Interviewer: The target is a PilZ domain-containing protein from Piscirickettsia, possibly a single domain of it, and the binder is a nanobody.

The target sequence is: MGVLATVGASMRVRLCYTTTVDLAAAYLPFIQQGALFVATTDVLPMGTELELKLQLPDQSMTVVFGRVVWRVPVVTEMFDHIGVGVQLIGSAGIKIAQKIKNLLDEKQQ

The starting nanobody is: QLQLVESGGGLVQAGGSMRLSCAASRNIDYYIRGWHRQAPGKQRELVAKIKSGVPKYADSVKGRFTISRDNTKNTVYLQMNSLKVEDTAVYYCAAADMETQETYWGQGTQVTVSS

Computed backbone of the complex, before any changes:
Amino acid sequence: MGVLATVGASMRVRLCYTTTVDLAAAYLPFIQQGALFVATTDVLPMGTELELKLQLPDQSMTVVFGRVVWRVPVVTEMFDHIGVGVQLIGSAGIKIAQKIKNLLDEKQQ
Amino acid sequence: QLQLVESGGGLVQAGGSMRLSCAASRNIDYYIRGWHRQAPGKQRELVAKIKSGVPKYADSVKGRFTISRDNTKNTVYLQMNSLKVEDTAVYYCAAADMETQETYWGQGTQVTVSS
């Protein structure tokens, strides 16, 4: 689960996934190039770009940019949390998305 | 149009076990899949759901029920152990499309737990 923080005009988010279960819960596989769900009640328009500081289950730390491309505007019986889907962007985003996919697939091998 | 078909319901003695199955008419890998139930005179309630391999359960069934899936068969299961009379209900399979957030429902299967 991530924590959304805003500092001045910059939009920064720390996302810490200590287990693959936590990462799987946040991963949005239907979004090409990979996306992560960020639970928040903050209003983040579609297209908003964010700087993401990610800690992954292998304890790696990285900074990657993301873009809001999806949202859950209200809680329903199937969707527990209001928030946004943040697509990983840029060349760093592509590499991190593949790393996330690999981490989530390791137990299947 | 997604179709969901439940099977496996019936009559079972209290303390017994039963496994429900829900077959989807097409791939539902990127759906939140779940089981709901409606007892006579009560509102339908979420029993269990699974999203990206991560299950969540109603408190009343935690430790007794297990949701699982077989993506190669487009099927979701509900294993129900230590059944109680209070578990008597019509059980509905549900699948929520994560992208559109629409939920599809099966027609339901009756589970009756006798004392």

Where do they meet?

Designer: The site spans the target's helix and loop from A25 to F30, a strand around W70, and the loop from E77 to D80. It offers hydrophobic side chains, exposed backbone and acidic groups, and all three of the nanobody's CDR loops reach it. Numbering is sequential along each chain, with no antibody scheme. Every structure and outcome here is a computed prediction, not a measurement.

Interviewer: Mutations are always in the binder, and each variant is compared with the incumbent, the best design so far. What does R33→L do in CDR1?

Designer: It is predicted to boost binding, and this variant becomes the incumbent. Arginine and leucine both only graze the target's M78, so the contacts don't explain the gain.

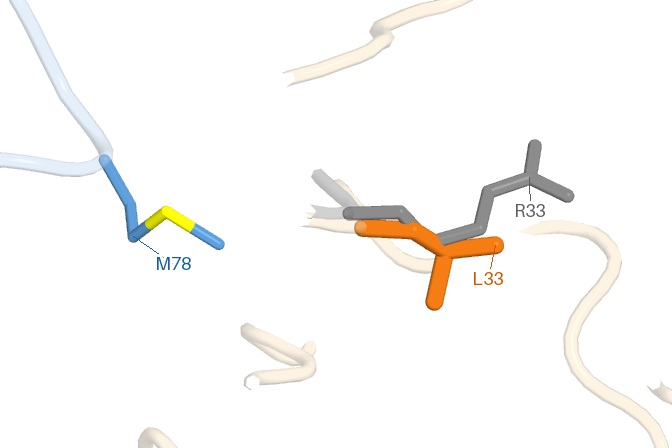
R33→L beside target M78, with the old side chain gray, the new one orange and the target blue. These views use one predicted model apiece and draw its polar contacts as dashes; the description keeps to bonds found in a majority of the models.

Interviewer: What about M98→K in CDR3?

Designer: Computed binding goes down sharply. The methionine rests against target F30 and makes a backbone hydrogen bond to target W70, whereas the lysine variant cannot be placed reliably. A charge is probably costly on this aromatic surface.

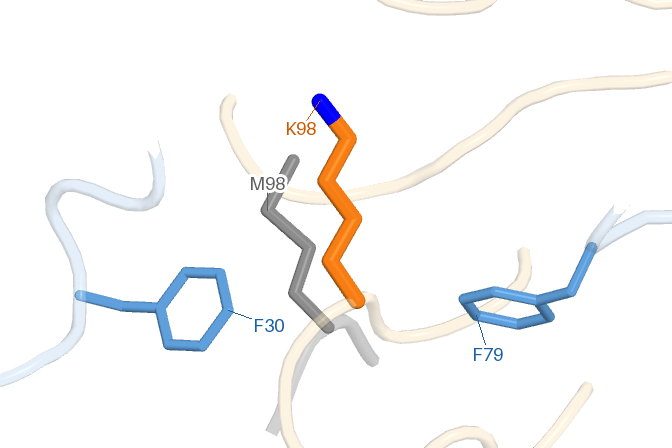
M98→K with target F30 and F79.

Interviewer: And Q101→N, in the same loop?

Designer: It is predicted to be very harmful. Glutamine lies against the target's W70, V72 and F79 and hydrogen-bonds to the backbone of its R71. Asparagine gives no dependable pose. It keeps the amide but is one carbon shorter, which suggests that reach matters.

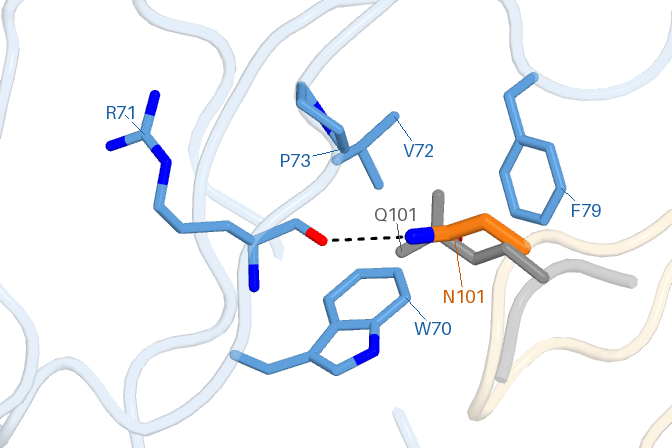
Q101→N with target W70, R71, V72, P73 and F79.

Interviewer: How does I32→Y + Q101→Y fare, changing CDR1 and CDR3 together?

Designer: Predicted affinity falls steeply. In the incumbent, I32 sits against target M78 and F79 while Q101 holds the target's strand. With both tyrosines, the binding mode is uncertain. The rings may crowd the interface, but neither can be blamed separately.

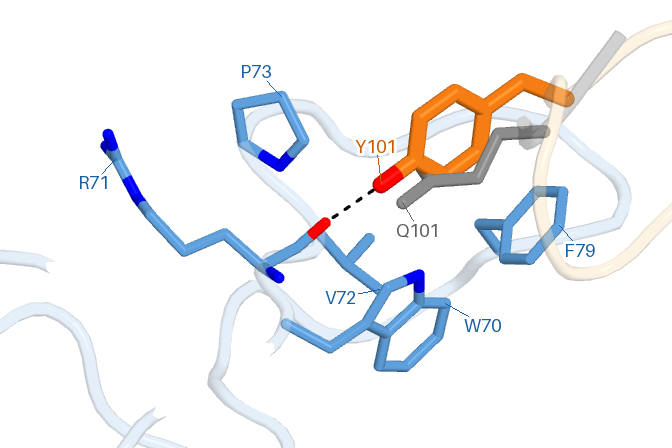
Q101→Y with target W70, R71, V72, P73 and F79.

Interviewer: What happens with M98→F + T103→N, both in CDR3?

Designer: The pair is computed to be unfavorable. Phenylalanine touches the target's L28, W70 and F79 as well as its F30, but lacks the methionine's backbone hydrogen bond. Binder position 103 skims target M78 either way. Elsewhere, binder K49 gains a hydrogen bond to the target's M78 backbone, and binder A96 loses target F79. Broader contact at one position need not improve the whole.

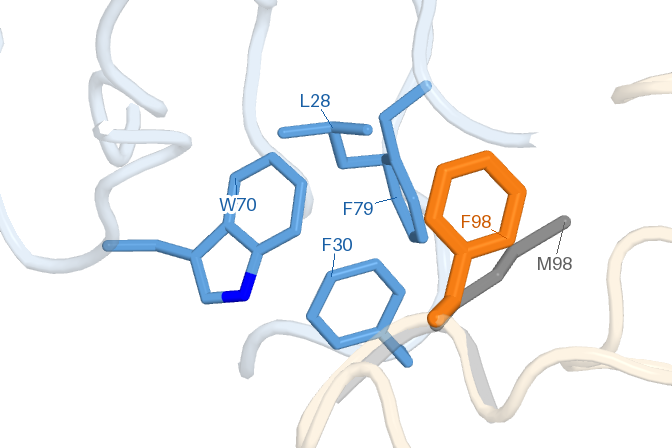
M98→F with target L28, F30, W70 and F79.

Interviewer: Back in CDR1, what about L33→M?

Designer: It is predicted to be harmless, with no real gain, so leucine stays. Both side chains make only glancing contact with target M78.

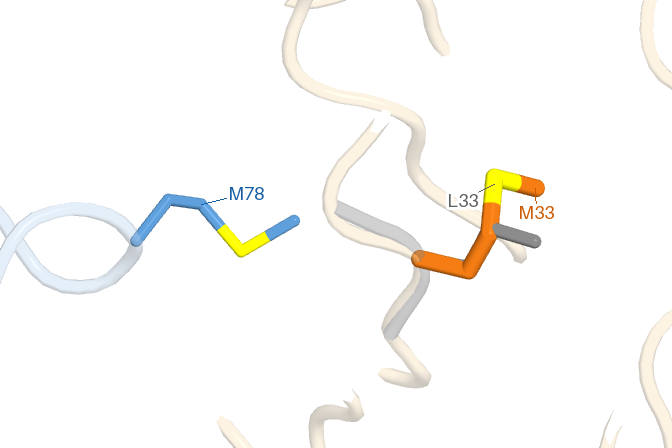
L33→M beside target M78.

Interviewer: And L33→M + D97→P, which adds a CDR3 mutation?

Designer: That is predicted to diminish binding greatly. Binder L33 and D97 only brush target M78 and F79, respectively, yet the variant has no convincing placement. Since L33→M alone is neutral, proline is the likely cause, perhaps because it restricts the shape of CDR3.

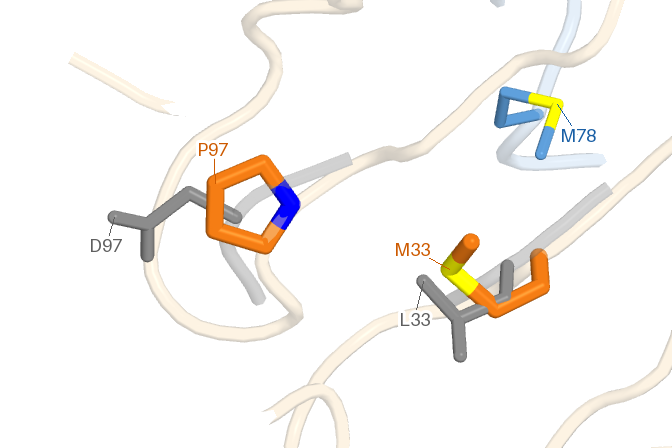
The L33→M + D97→P variant near target M78.

Interviewer: What comes of S52→H + E99→Y, in CDR2 and CDR3?

Designer: Computed binding goes far down. The serine lightly touches target A24, Y27 and P29, while the glutamate leans on target F30 and makes a backbone hydrogen bond to target W70. The variant yields no trustworthy complex. Both replacements are bulkier, and either could be hard to fit.

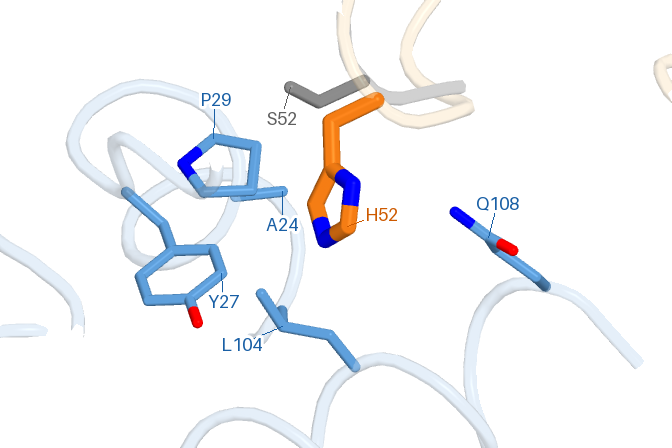
S52→H with target A24, Y27, P29, L104 and Q108.

Interviewer: How about Y30→F + G34→K in CDR1?

Designer: It is computed to be highly unfavorable. Binder Y30 lies on the target's P29 and F30, and binder G34 just reaches target M78. The variant's pose is unresolved. Adding a long, charged side chain seems more disruptive than removing a hydroxyl, but the effects aren't separated.

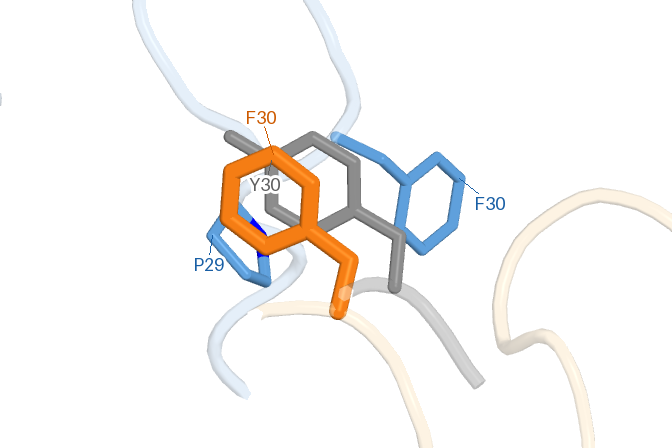
Binder Y30→F with target P29 and F30.

Interviewer: What does G53→F + K56→T do in CDR2?

Designer: Predicted affinity rises greatly, making this the incumbent, with L33 retained. Glycine has no stable contact, whereas phenylalanine settles against A24, K107 and Q108 on the target's helices. Threonine gives up the lysine's salt bridge to target D80 and makes no lasting contact. The new packing plausibly outweighs that loss, though neither mutation appears alone.

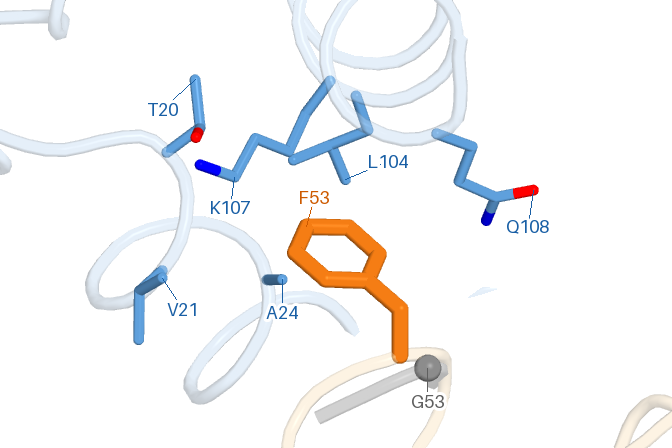
G53→F with target T20, V21, A24, L104, K107 and Q108.

Interviewer: On that background, what about Q101→I?

Designer: It is predicted to diminish binding severely. Isoleucine still meets target W70, V72 and F79, but its side chain cannot hydrogen-bond to the target's R71 backbone. Together with the asparagine result, this suggests a need for a polar group at the proper distance.

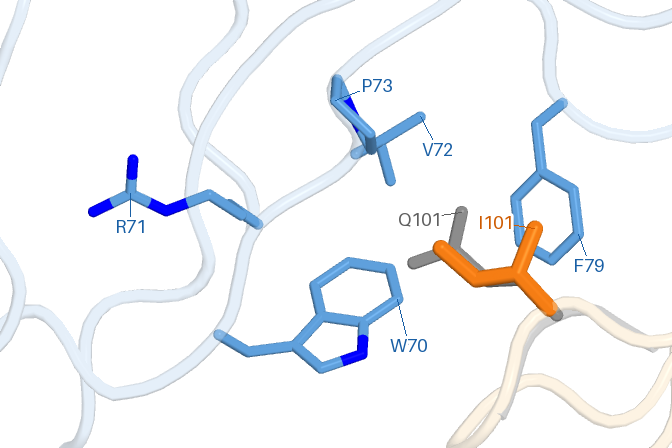
Q101→I with target W70, R71, V72, P73 and F79.

Interviewer: And K51→L in CDR2?

Designer: Computed binding is about level, and the incumbent keeps its lysine. That residue hydrogen-bonds to the backbone of target A24, A25 and Y27, while leucine simply rests on target A25. Hydrophobic contact may compensate, or the bonds may earn little once the lysine has shed water to form them.

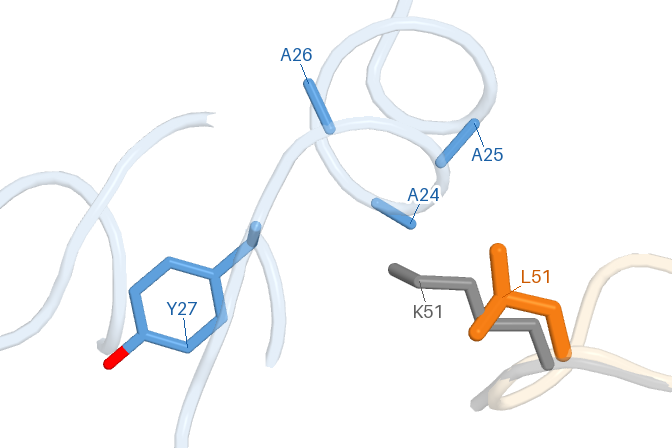
K51→L with target A24, A25, A26 and Y27.

Interviewer: What about K51→M + F53→Q?

Designer: Predicted affinity falls a long way. Methionine replaces the lysine's hydrogen bonds with faint contact at target A25, Y27 and L28. Glutamine loses the ring's packing and merely grazes target Q108. Binder V54 gains target A25, while binder Q101 loses target V72. Given that leucine is tolerated at 51, losing the ring is the likelier cause.

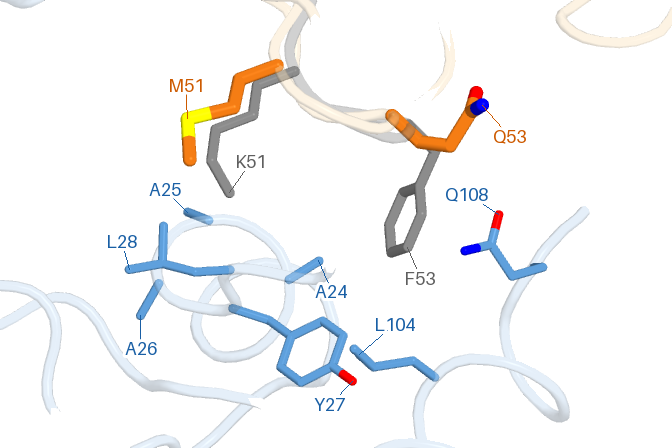
K51→M + F53→Q with target A24 through L28, L104 and Q108.

Interviewer: How does F53→L + A95→K compare, in CDR2 and CDR3?

Designer: It is predicted to be very harmful. Leucine keeps none of the phenylalanine's hold on the target helices, and lysine loses the alanine's slight touch on target M78. Leucine may be too small, but the lysine could also disturb CDR3.

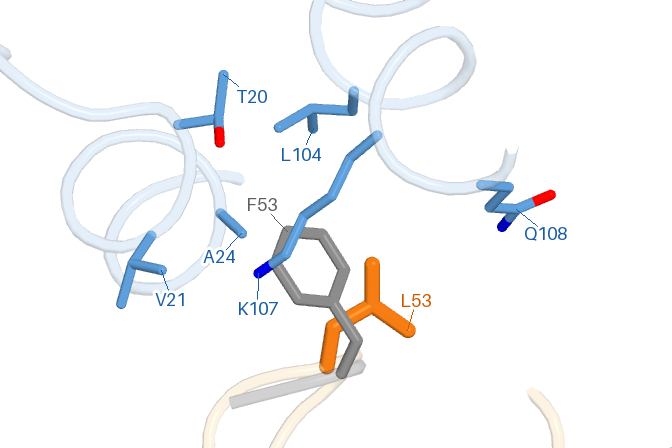
F53→L with target T20, V21, A24, L104, K107 and Q108.

Interviewer: And I32→W alone, in CDR1?

Designer: Computed binding goes down heavily. Tryptophan contacts target M78 and F79, as isoleucine does, but binder K51 loses its hydrogen bond to the target's A25 backbone. The large ring may shift how the nanobody sits.

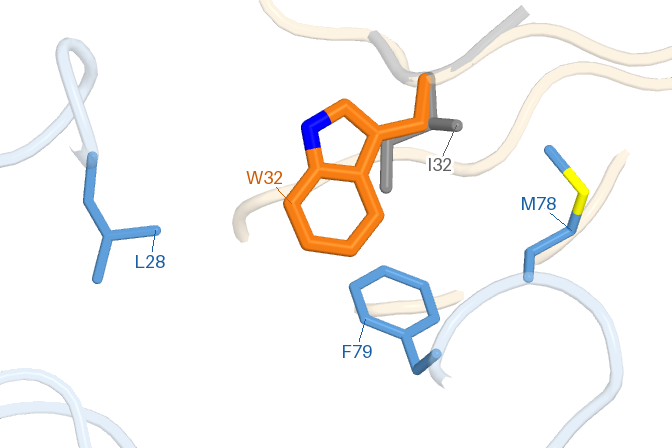
I32→W with target L28, M78 and F79.

Interviewer: What does Y30→W + Q101→D give?

Designer: The pair is computed to be strongly unfavorable. The incumbent's tyrosine covers target P29 and F30 and its glutamine bonds to the target's R71 backbone, but the variant has no credible pose. Aspartate is short, charged and unable to donate a side-chain hydrogen bond, so it is a suspect, though tryptophan may contribute.

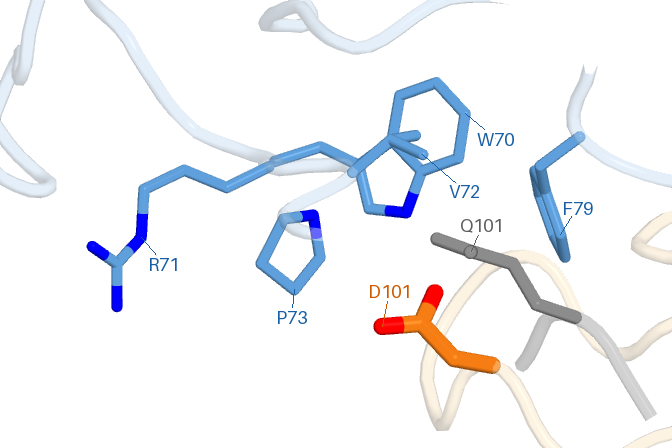
Q101→D with target W70, R71, V72, P73 and F79.

Interviewer: And Y30→W + D97→N?

Designer: Predicted affinity falls. Tryptophan meets target P29 and F30 just as tyrosine does, and asparagine, like aspartate, hardly reaches target F79. These contacts explain neither the decline nor which mutation causes it.

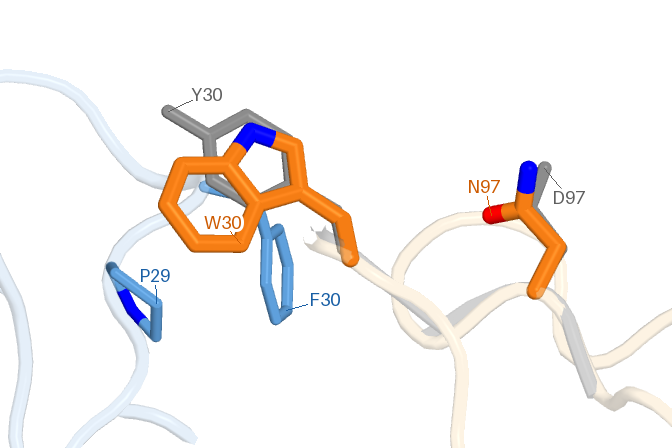
The Y30→W + D97→N variant with target P29 and F30.

Interviewer: What about I32→F + F53→W?

Designer: It is predicted to diminish binding greatly. Binder position 32 keeps target F79 but loses M78, while position 53 keeps target A24 and trades the target's K107 and Q108 for V21. Binder K51 gains a salt bridge to target D80 and loses its bond to the target's A25 backbone. The added bulk at either position may displace the interface.

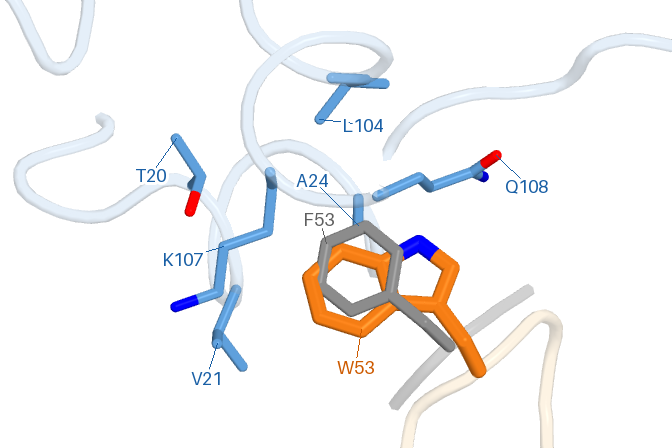
F53→W with target T20, V21, A24, L104, K107 and Q108.

Interviewer: Which design comes out best overall?

Designer: The one carrying R33→L + G53→F + K56→T. Its predicted binding is far better than the start's, and its modelled interface is moderately confident.

Its sequence is: QLQLVESGGGLVQAGGSMRLSCAASRNIDYYILGWHRQAPGKQRELVAKIKSFVPTYADSVKGRFTISRDNTKNTVYLQMNSLKVEDTAVYYCAAADMETQETYWGQGTQVTVSS

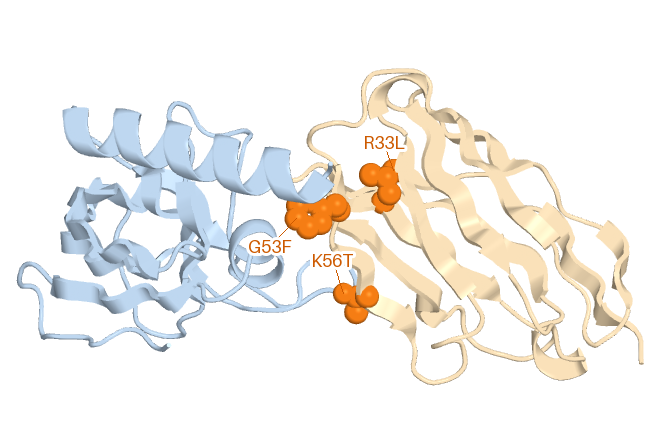
The whole final complex, with the target pale blue, the binder pale orange and side chains that differ from the start as orange spheres.

Interviewer: So what does this target want from a binder?

Designer: The predictions favor closely fitted packing with well-placed polar groups. In CDR3, they favor glutamine at 101, long enough to lie along the target's strand and bond to its backbone, and methionine at 98 against target F30. Binder Y30 and E99 share that patch, while binder I32 and A96 cover target M78 and F79.

In CDR2, they favor phenylalanine at 53 against the target helices, seen together with threonine at 56. Binder V54 adds contact with target V21, and binder K49 engages the target's E77 backbone and D80. There is some freedom at binder position 51, which takes lysine or leucine, and at 33, where leucine or methionine is preferable to arginine.

The predictions argue against shortening the binder's Q101 or removing its amide, against lysine at 98, and against tryptophan at 32. Evidence from paired mutations also discourages other rings at 32, proline at 97, and replacing the binder's Y30 or F53.